# Antibody Fv variants against an Actinomycetes cupin domain

The target is a cupin domain from Actinomycetes: MTPMDPVTRELLLTAPVEPLTVDRIEVRRITMAPGTAPGAHTHNGPVVGTVLEGSVLVQVGDEEPRILRAGDPFYEPADVPVPHFDALEDGVVFLACFPLPPGQDAELTMLP

The starting Fv, numbered sequentially along each chain: VH: EVTLKESGPALVKPTQTLTLTCTFSGFSLSTKGMFVGWIRQPPGKALEWLANIYRNDVEIYNPSLKNRLTISKDTSKNQVVLTMTNMDPVDTATYYCARGYNRILDVWGQGTMVTVSS VL: DIQMTQSPSSLSASVGDRVTITCLASEDIINYLAWYQQKPGKAPKLLIYAASKLQSGVPSRFSGSGSGTDYTLTISSLQPEDFATYYCQQNLGVSWTFGGGTKVEIK

Here is the predicted structure of the unmutated complex.
Amino acid sequence: MTPMDPVTRELLLTAPVEPLTVDRIEVRRITMAPGTAPGAHTHNGPVVGTVLEGSVLVQVGDEEPRILRAGDPFYEPADVPVPHFDALEDGVVFLACFPLPPGQDAELTMLP
Amino acid sequence: EVTLKESGPALVKPTQTLTLTCTFSGFSLSTKGMFVGWIRQPPGKALEWLANIYRNDVEIYNPSLKNRLTISKDTSKNQVVLTMTNMDPVDTATYYCARGYNRILDVWGQGTMVTVSS
Amino acid sequence: DIQMTQSPSSLSASVGDRVTITCLASEDIINYLAWYQQKPGKAPKLLIYAASKLQSGVPSRFSGSGSGTDYTLTISSLQPEDFATYYCQQNLGVSWTFGGGTKVEIK
């Protein structure tokens, strides 16, 4: 191991997506107050992001839930339920990246 | 054959802390998405989910009871432990542990009856 | 919490009857629903998951259907071993909740 390498690269996430035509990517900084639990939801397109501060409980589809902290990435596939995206006691700030097809806005649908 | 067995006291006094142990065999808590959950059933009443612990150490609690519950595991002993503080007569129930996978509880223990009484 | 309302609370039926049990969720649970069978003094046994998928080892006379808020368990031809209490359970929300149960009794 050479700890003096000036550039290190670590693969954190591979998000399998179906091919889509994208003409823009929106990036949003989202802040959730401590204990915010918005409920199950879906997105109309893929979402990739990373936690900047705090912590969040995330469960996508039938996968096991995970607690994410600063530096941890996440992926929410299009049209897959997300039962948990819950800010924990220290709240959470995260970036969310929305690759968007022509004419499509990023939409979040709460599951009633 | 997959089995789970609950153990702990049959009688607890009000305000005391209940500690229940789930000992399981026929699987190890090592597969992605696998968890052990606790569920209780008061006599003659519906089932109530309490908590899950996943192989990756994530703990999820029933929000109405979160301040009273602690779940932990010891994978070397194939055990999961539930602790519930400040017991009250309304907590009298049969307590079950169950194996889960991908959000479903597919194998249940026989349950253990816990009575909370002076 | 998502409330689960089962009906009927009890029913009487004969061997060979077709039995239908319903479960209403207070919110759309998008097929995140399981059905369990519980005999007296015994733990629940999983029958159906994801609203309609049959658990391994469960007889094909059991089937699940429905969507949204309305779900149904059907036993196509009741057998002597099917006299039990049946529970639905949602596993979508923050707190997993069970229905109040339906007791199926011999007529």

Nothing here is assayed; all structures and effects on binding are a model's predictions.

## Step 1: VH Tyr54→Ala / VL Asp28→Asn

Were the binder to take on these changes, the predicted result would be a large loss of binding. In the starting design, VH Tyr54 rests on target Pro65 and VL Asp28 on target Pro112. The variant cannot be placed reliably. Losing a ring against proline is a plausible cause, though neither change is isolated.

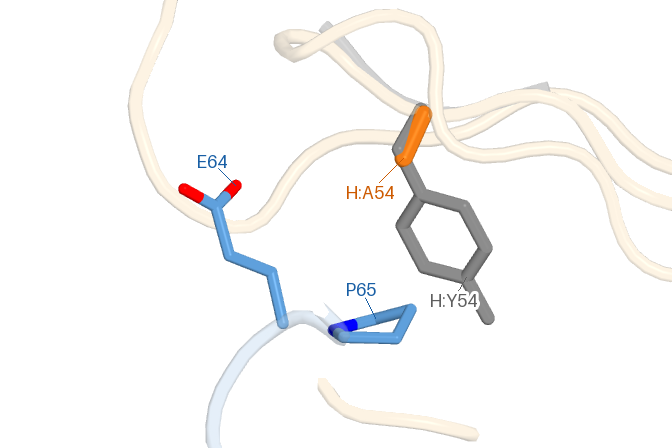
VH Tyr54→Ala overlaid on the earlier pose, with the old side chain gray, the new one orange, and target Glu64 and Pro65 blue. Here and below, any dashes link polar atoms that lie close in one sampled model; the description keeps to bonds found in a majority of the models.

## Step 2: VH Arg55→Ile / VL Asp28→Ala

As a variant of the running best, this pair is predicted to be a much weaker binder. Isoleucine cannot reproduce the salt bridge from VH Arg55 to target Glu64, and alanine offers target Pro112 less surface. With no dependable pose, blaming the lost charge is an inference.

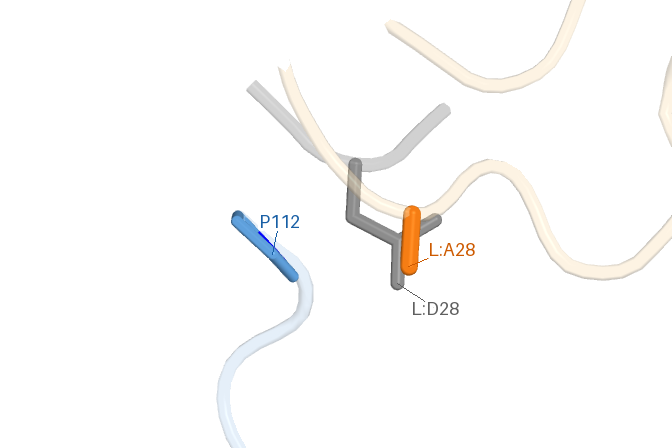
VL Asp28→Ala beside target Pro112.

## Step 3: VH Lys32→Gly / VH Asn56→Asp

What this variant does to modelled binding is reduce it sharply. VH Lys32 normally lies against target Glu64, while VH Asn56 hydrogen-bonds to the backbone of target Pro65. The new arrangement is uncertain, but removing a positive charge and adding a negative one probably suits this acidic loop poorly.

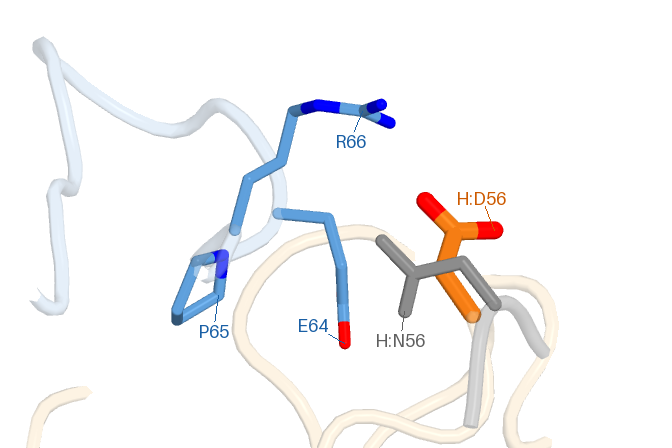
VH Asn56→Asp near target Glu64, Pro65 and Arg66.

## Step 4: VH Arg103→Met

Against the running best, VH Arg103→Met loses heavily on predicted affinity. This CDR-H3 arginine hydrogen-bonds to target Gln59 and touches Asp62 and Pro83. Methionine yields no trustworthy complex, suggesting that this design depends on the arginine's charge or hydrogen bond.

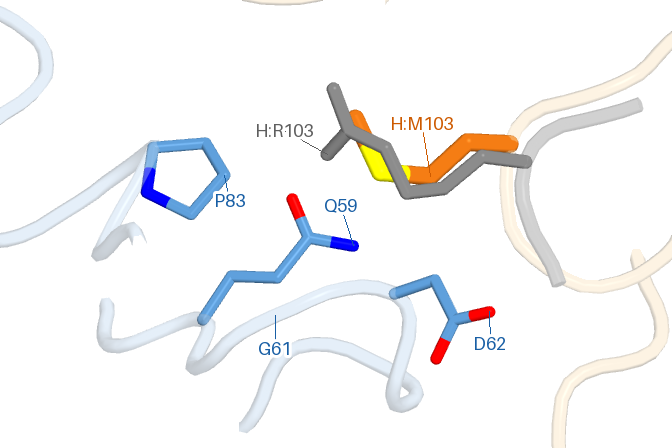
VH Arg103→Met among target Gln59, Gly61, Asp62 and Pro83.

## Step 5: VH Lys32→Leu / VL Asp28→Tyr

The computed grip of this variant loosens greatly. Leucine removes a positive charge beside target Glu64, and tyrosine adds bulk where VL Asp28 meets target Pro112. Either could be responsible, and no reliable structure emerges to tell them apart.

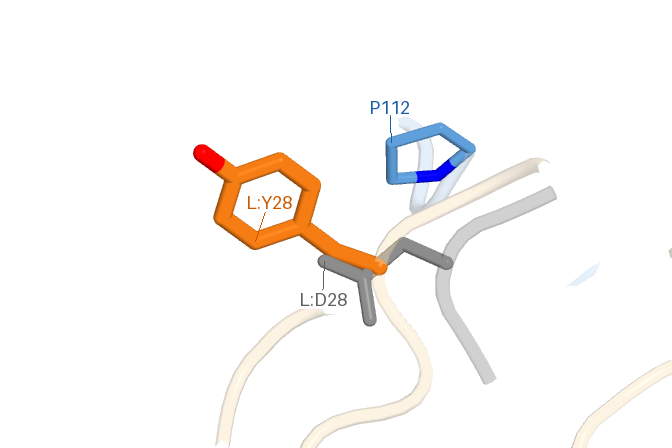
VL Asp28→Tyr beside target Pro112.

## Step 6: VH Tyr54→Trp / VL Ile30→Asn

Honestly, this mutant looks like an improvement in the prediction. VH Trp54 keeps the contact with target Pro65 and also reaches Glu64. VL Asn30 retains target Pro81 but gives up Leu111, which VL Leu92 now touches. VH Val58 loses target Arg66, and VL Val94 loses target His84. The broader indole may cover the loop better, although the credit belongs to the pair. Both changes carry forward.

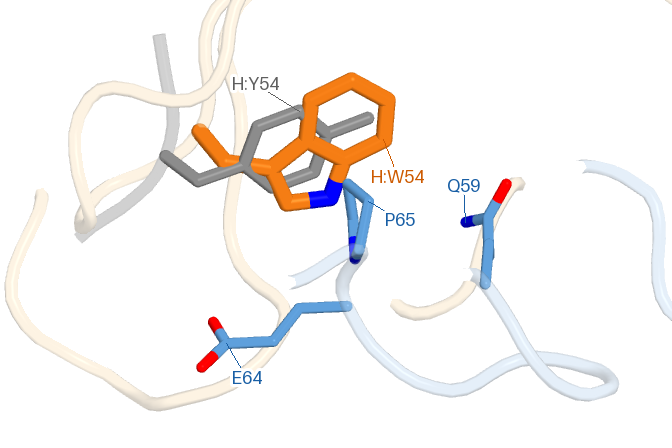
VH Tyr54→Trp with target Gln59, Glu64 and Pro65.

## Step 7: VH Asn102→Lys / VH Arg103→Met

Were the binder to adopt both changes, the expected result would be improved binding. VH Lys102 keeps the contact with target Asp62 and adds a salt bridge to Glu63. VH Met103 lies against target Gln59 and Asp62, without the former hydrogen bond or Pro83 contact.

The same methionine fares badly in step 4. Lysine plausibly compensates by keeping a positive charge in CDR-H3, though the step 6 changes are also present now. Both changes join the running best.

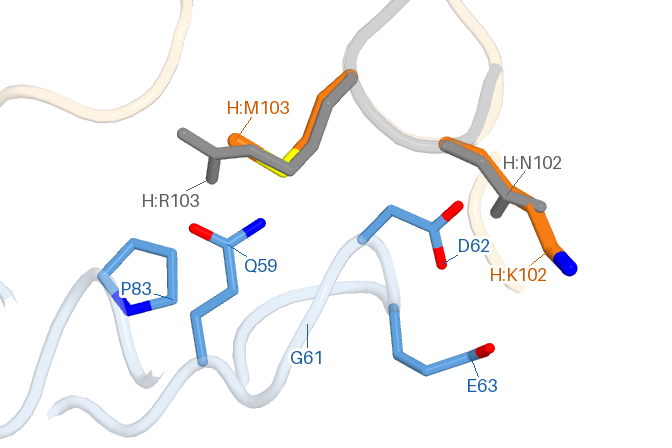
VH Asn102→Lys / VH Arg103→Met with target Gln59, Asp62, Glu63 and Pro83.

## Step 8: VH Ile60→Phe / VL Tyr32→Asn

As a variant of the running best, this design is a far weaker binder in the model. Beforehand, VH Ile60 touches target Leu57, Pro65 and His84, and VL Tyr32 covers target Gly61 and Pro81. No convincing pose remains. Phenylalanine may crowd the first patch while asparagine leaves the second uncovered.

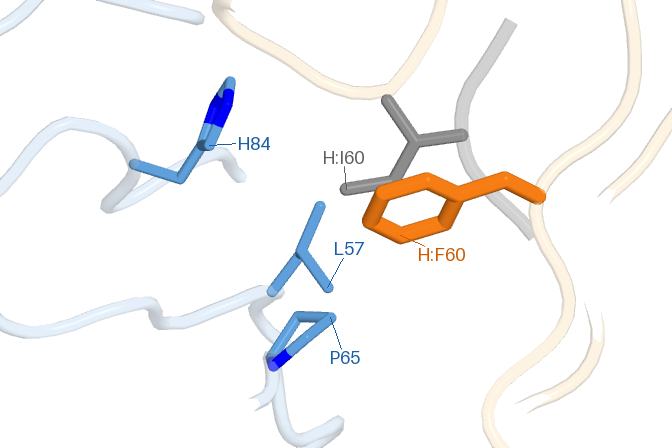
VH Ile60→Phe near target Leu57, Pro65 and His84.

## Step 9: VH Trp54→Tyr / VH Lys102→Gly

What this pair does to predicted binding is cut it severely. VH Tyr54 holds target Pro65 but no longer reaches Glu64. VH Gly102 loses the salt bridge to target Glu63 and only grazes Asp62. Both changes withdraw contact from the acidic loop, which likely explains the drop.

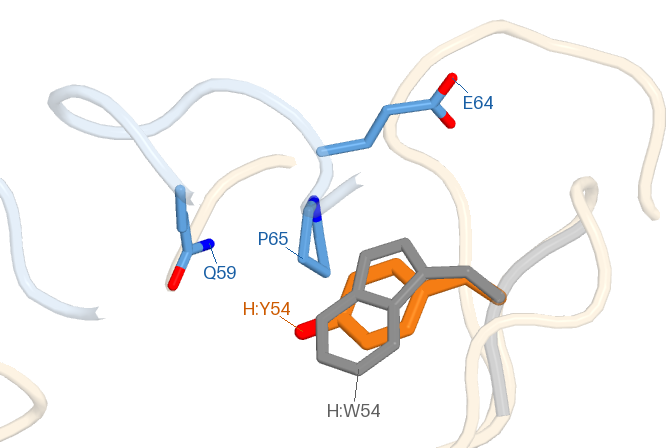
VH Trp54→Tyr with target Gln59, Glu64 and Pro65.

## Step 10: VL Asn30→Val / VL Leu92→Tyr

Against the running best, this variant loses on computed affinity. VL Val30 touches target Leu111 as well as Pro81. VL Tyr92 keeps target Ala40, trades Leu111 for Pro83, and hydrogen-bonds to the Ala40 backbone, with a further backbone hydrogen bond to His84. VL Val94 also regains target His84. These mostly added contacts do not explain the loss.

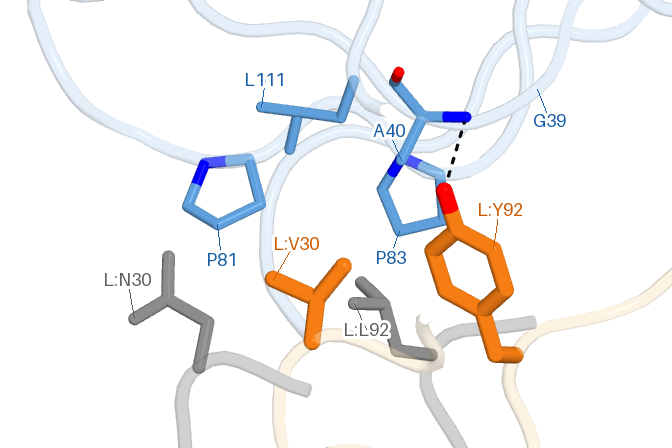
VL Asn30→Val / VL Leu92→Tyr with target Ala40, Pro81, Pro83 and Leu111.

## Step 11: VH Trp54→Tyr / VL Leu92→Phe

The modelled grip of this variant loosens markedly. VH Tyr54 again gives up target Glu64. VL Phe92 keeps target Ala40 and Leu111 and adds Pro81, while VL Val94 gains target His84. Together with step 9, this suggests that tryptophan matters, although the reversion is never tested alone.

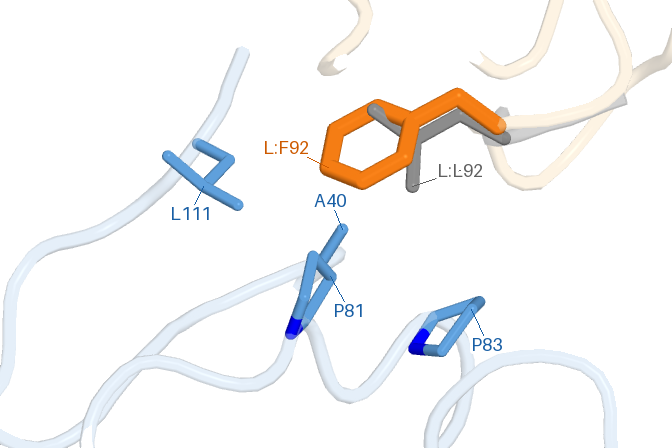
VL Leu92→Phe among target Ala40, Pro81, Pro83 and Leu111.

## Step 12: VH Val58→Ala / VH Ile60→Val

This mutant looks like a step backward for predicted binding. VH Ala58 touches target Pro65 but not Arg66, and VH Val60 keeps target His84 while losing Leu57 and Pro65. VL Ile2 regains a contact with target Pro112 lost in step 7. The shorter side chains probably leave CDR-H2 less snugly fitted.

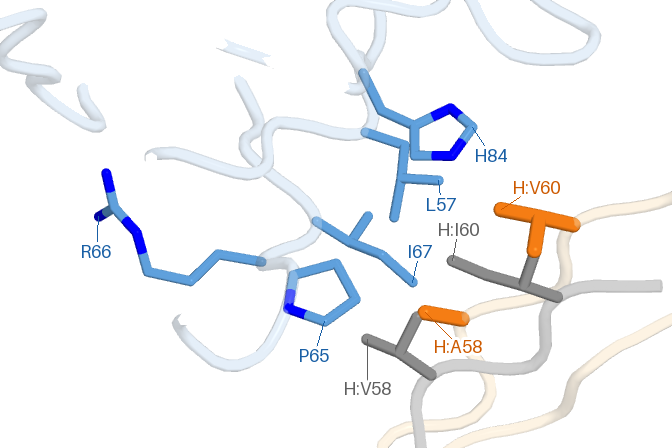
VH Val58→Ala / VH Ile60→Val with target Leu57, Pro65, Arg66 and His84.

## Step 13: VH Gly33→Ile / VH Asn56→Asp

Were the binder to take on this pair, a large loss of binding would be expected. VH Gly33 makes a backbone hydrogen bond to target Glu64, and VH Asn56 bonds to the backbone of target Pro65. The variant's placement is unresolved. Isoleucine may obstruct the close approach, and aspartate lacks asparagine's hydrogen-bond donor.

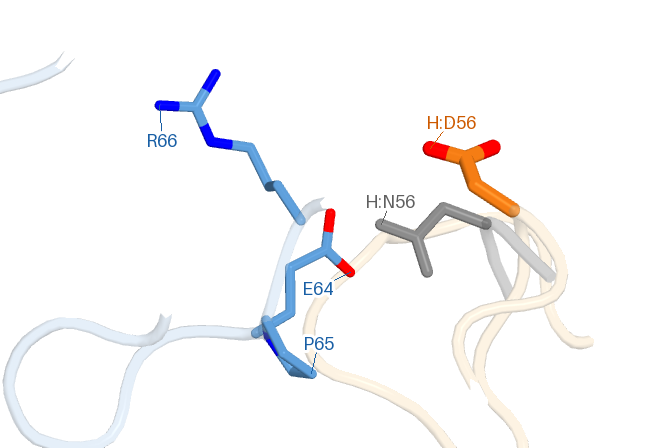
VH Asn56→Asp overlaid on the earlier pose, near target Glu64, Pro65 and Arg66.

## Step 14: VH Ile60→Asn / VL Tyr32→Trp

As a variant of the running best, this one is computed to bind far more weakly. Asparagine brings a polar group to the patch around target Leu57 and Pro65, and tryptophan enlarges the ring facing target Gly61 and Pro81. With step 8, this hints that shape matters here, but there is no reliable pose to check.

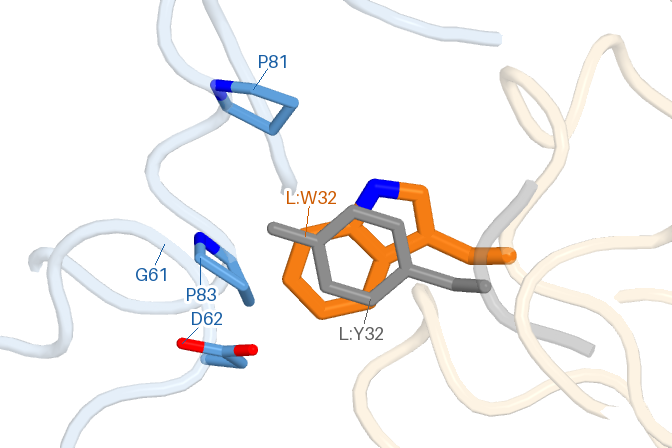
VL Tyr32→Trp near target Gly61, Asp62, Pro81 and Pro83.

## Step 15: VH Gly33→Arg / VH Asn56→Ile

What these changes do to expected binding is reduce it greatly. Isoleucine's side chain cannot hydrogen-bond to target Pro65, and arginine, despite its complementary charge, may not fit where glycine approaches target Glu64. As in step 13, the complex is poorly defined and the two effects cannot be separated.

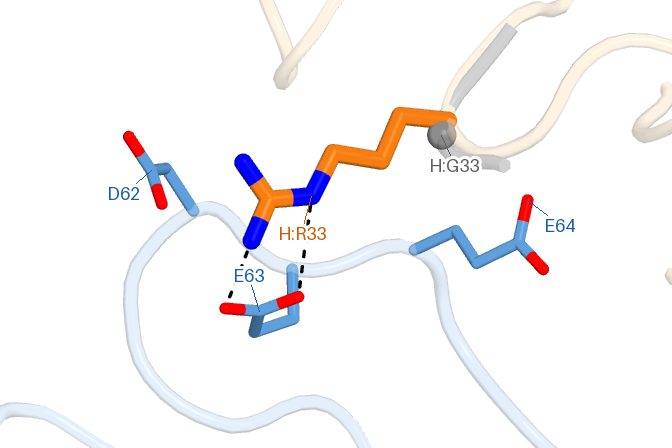
VH Gly33→Arg beside target Asp62, Glu63 and Glu64.

## Step 16: VH Arg55→His

Against the running best, VH Arg55→His loses badly on modelled affinity. Histidine is shorter and mostly neutral, a poor substitute in the salt bridge to target Glu64, and no credible pose results. This single change supports the reading of step 2 that a long, positive side chain is needed here.

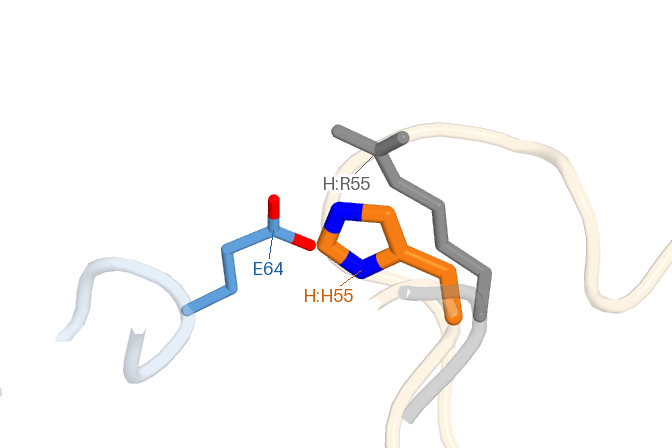
VH Arg55→His overlaid on the earlier pose, beside target Glu64.

## Step 17: VH Ile60→Leu / VH Lys102→Met

The predicted grip of this variant loosens drastically. VH Leu60 retains target His84 but loses Leu57 and Pro65. VH Met102 still touches target Asp62 but has no charge to pair with Glu63. As in step 9, the missing salt bridge is a likely contributor.

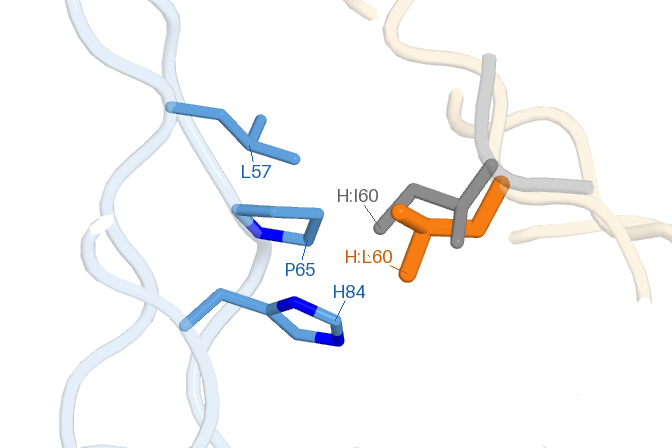
VH Ile60→Leu near target Leu57, Pro65 and His84.

## Step 18: VL Val94→Leu

VL Val94→Leu looks like an improvement in computed binding. Valine only brushes target His84, whereas the longer leucine meets Gln59, Pro65 and His84 and gains a backbone hydrogen bond to His84. VL Tyr32 also picks up target Asp62. VH Ile60 loses target Leu57, Pro65 and His84, so CDR-L3 appears to take over part of that patch. The change is kept.

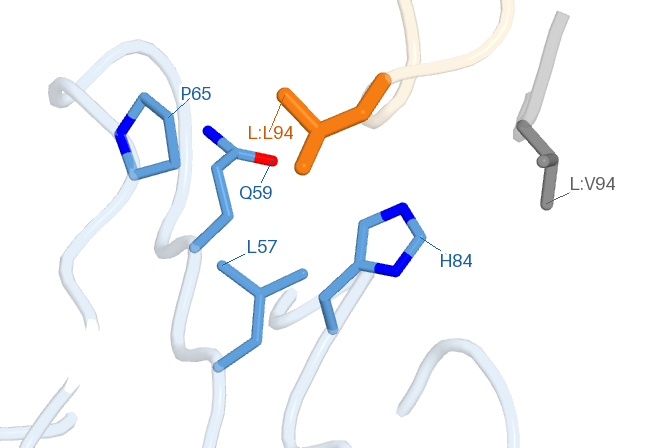
VL Val94→Leu, with the old binder overlaid on the new pose, near target Leu57, Gln59, Pro65 and His84.

## The final design and what the target favors

The best design overall is: VH: EVTLKESGPALVKPTQTLTLTCTFSGFSLSTKGMFVGWIRQPPGKALEWLANIWRNDVEIYNPSLKNRLTISKDTSKNQVVLTMTNMDPVDTATYYCARGYKMILDVWGQGTMVTVSS VL: DIQMTQSPSSLSASVGDRVTITCLASEDINNYLAWYQQKPGKAPKLLIYAASKLQSGVPSRFSGSGSGTDYTLTISSLQPEDFATYYCQQNLGLSWTFGGGTKVEIK

It carries VH Tyr54→Trp / VH Asn102→Lys / VH Arg103→Met / VL Ile30→Asn / VL Val94→Leu. It is predicted to bind far better than the start, with a confidently modelled interface.

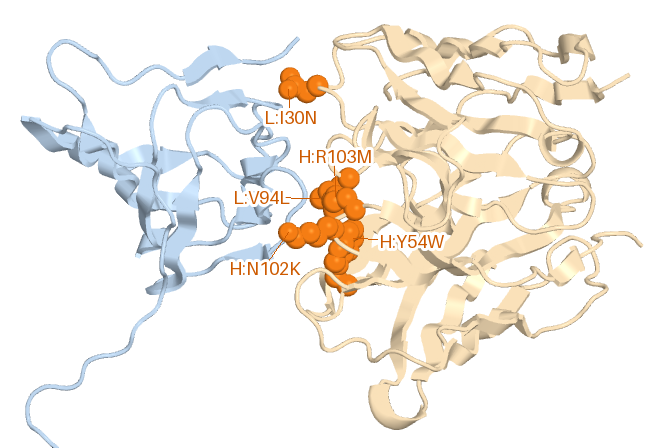
The final complex, with the target pale blue, the binder pale orange and side chains that differ from the start as orange spheres.

The predictions favor positive charge facing the target's acidic loop, with VH Arg55 at target Glu64 and VH Lys102 at target Glu63. They also favor a broad aromatic, VH Trp54, over target Glu64 and Pro65, and an aliphatic side chain long enough to span target Gln59, Pro65 and His84, as VL Leu94 does.

Paired changes suggest, less firmly, keeping VH Gly33 and VH Asn56 for their hydrogen bonds, VH Lys32 for its charge, and VH Val58, VH Ile60 and VL Tyr32 for their shape. The predictions disfavor stripping positive charge from CDR-H3, adding bulk at VH Gly33, or replacing VL Leu92 with an aromatic, even when new contacts appear.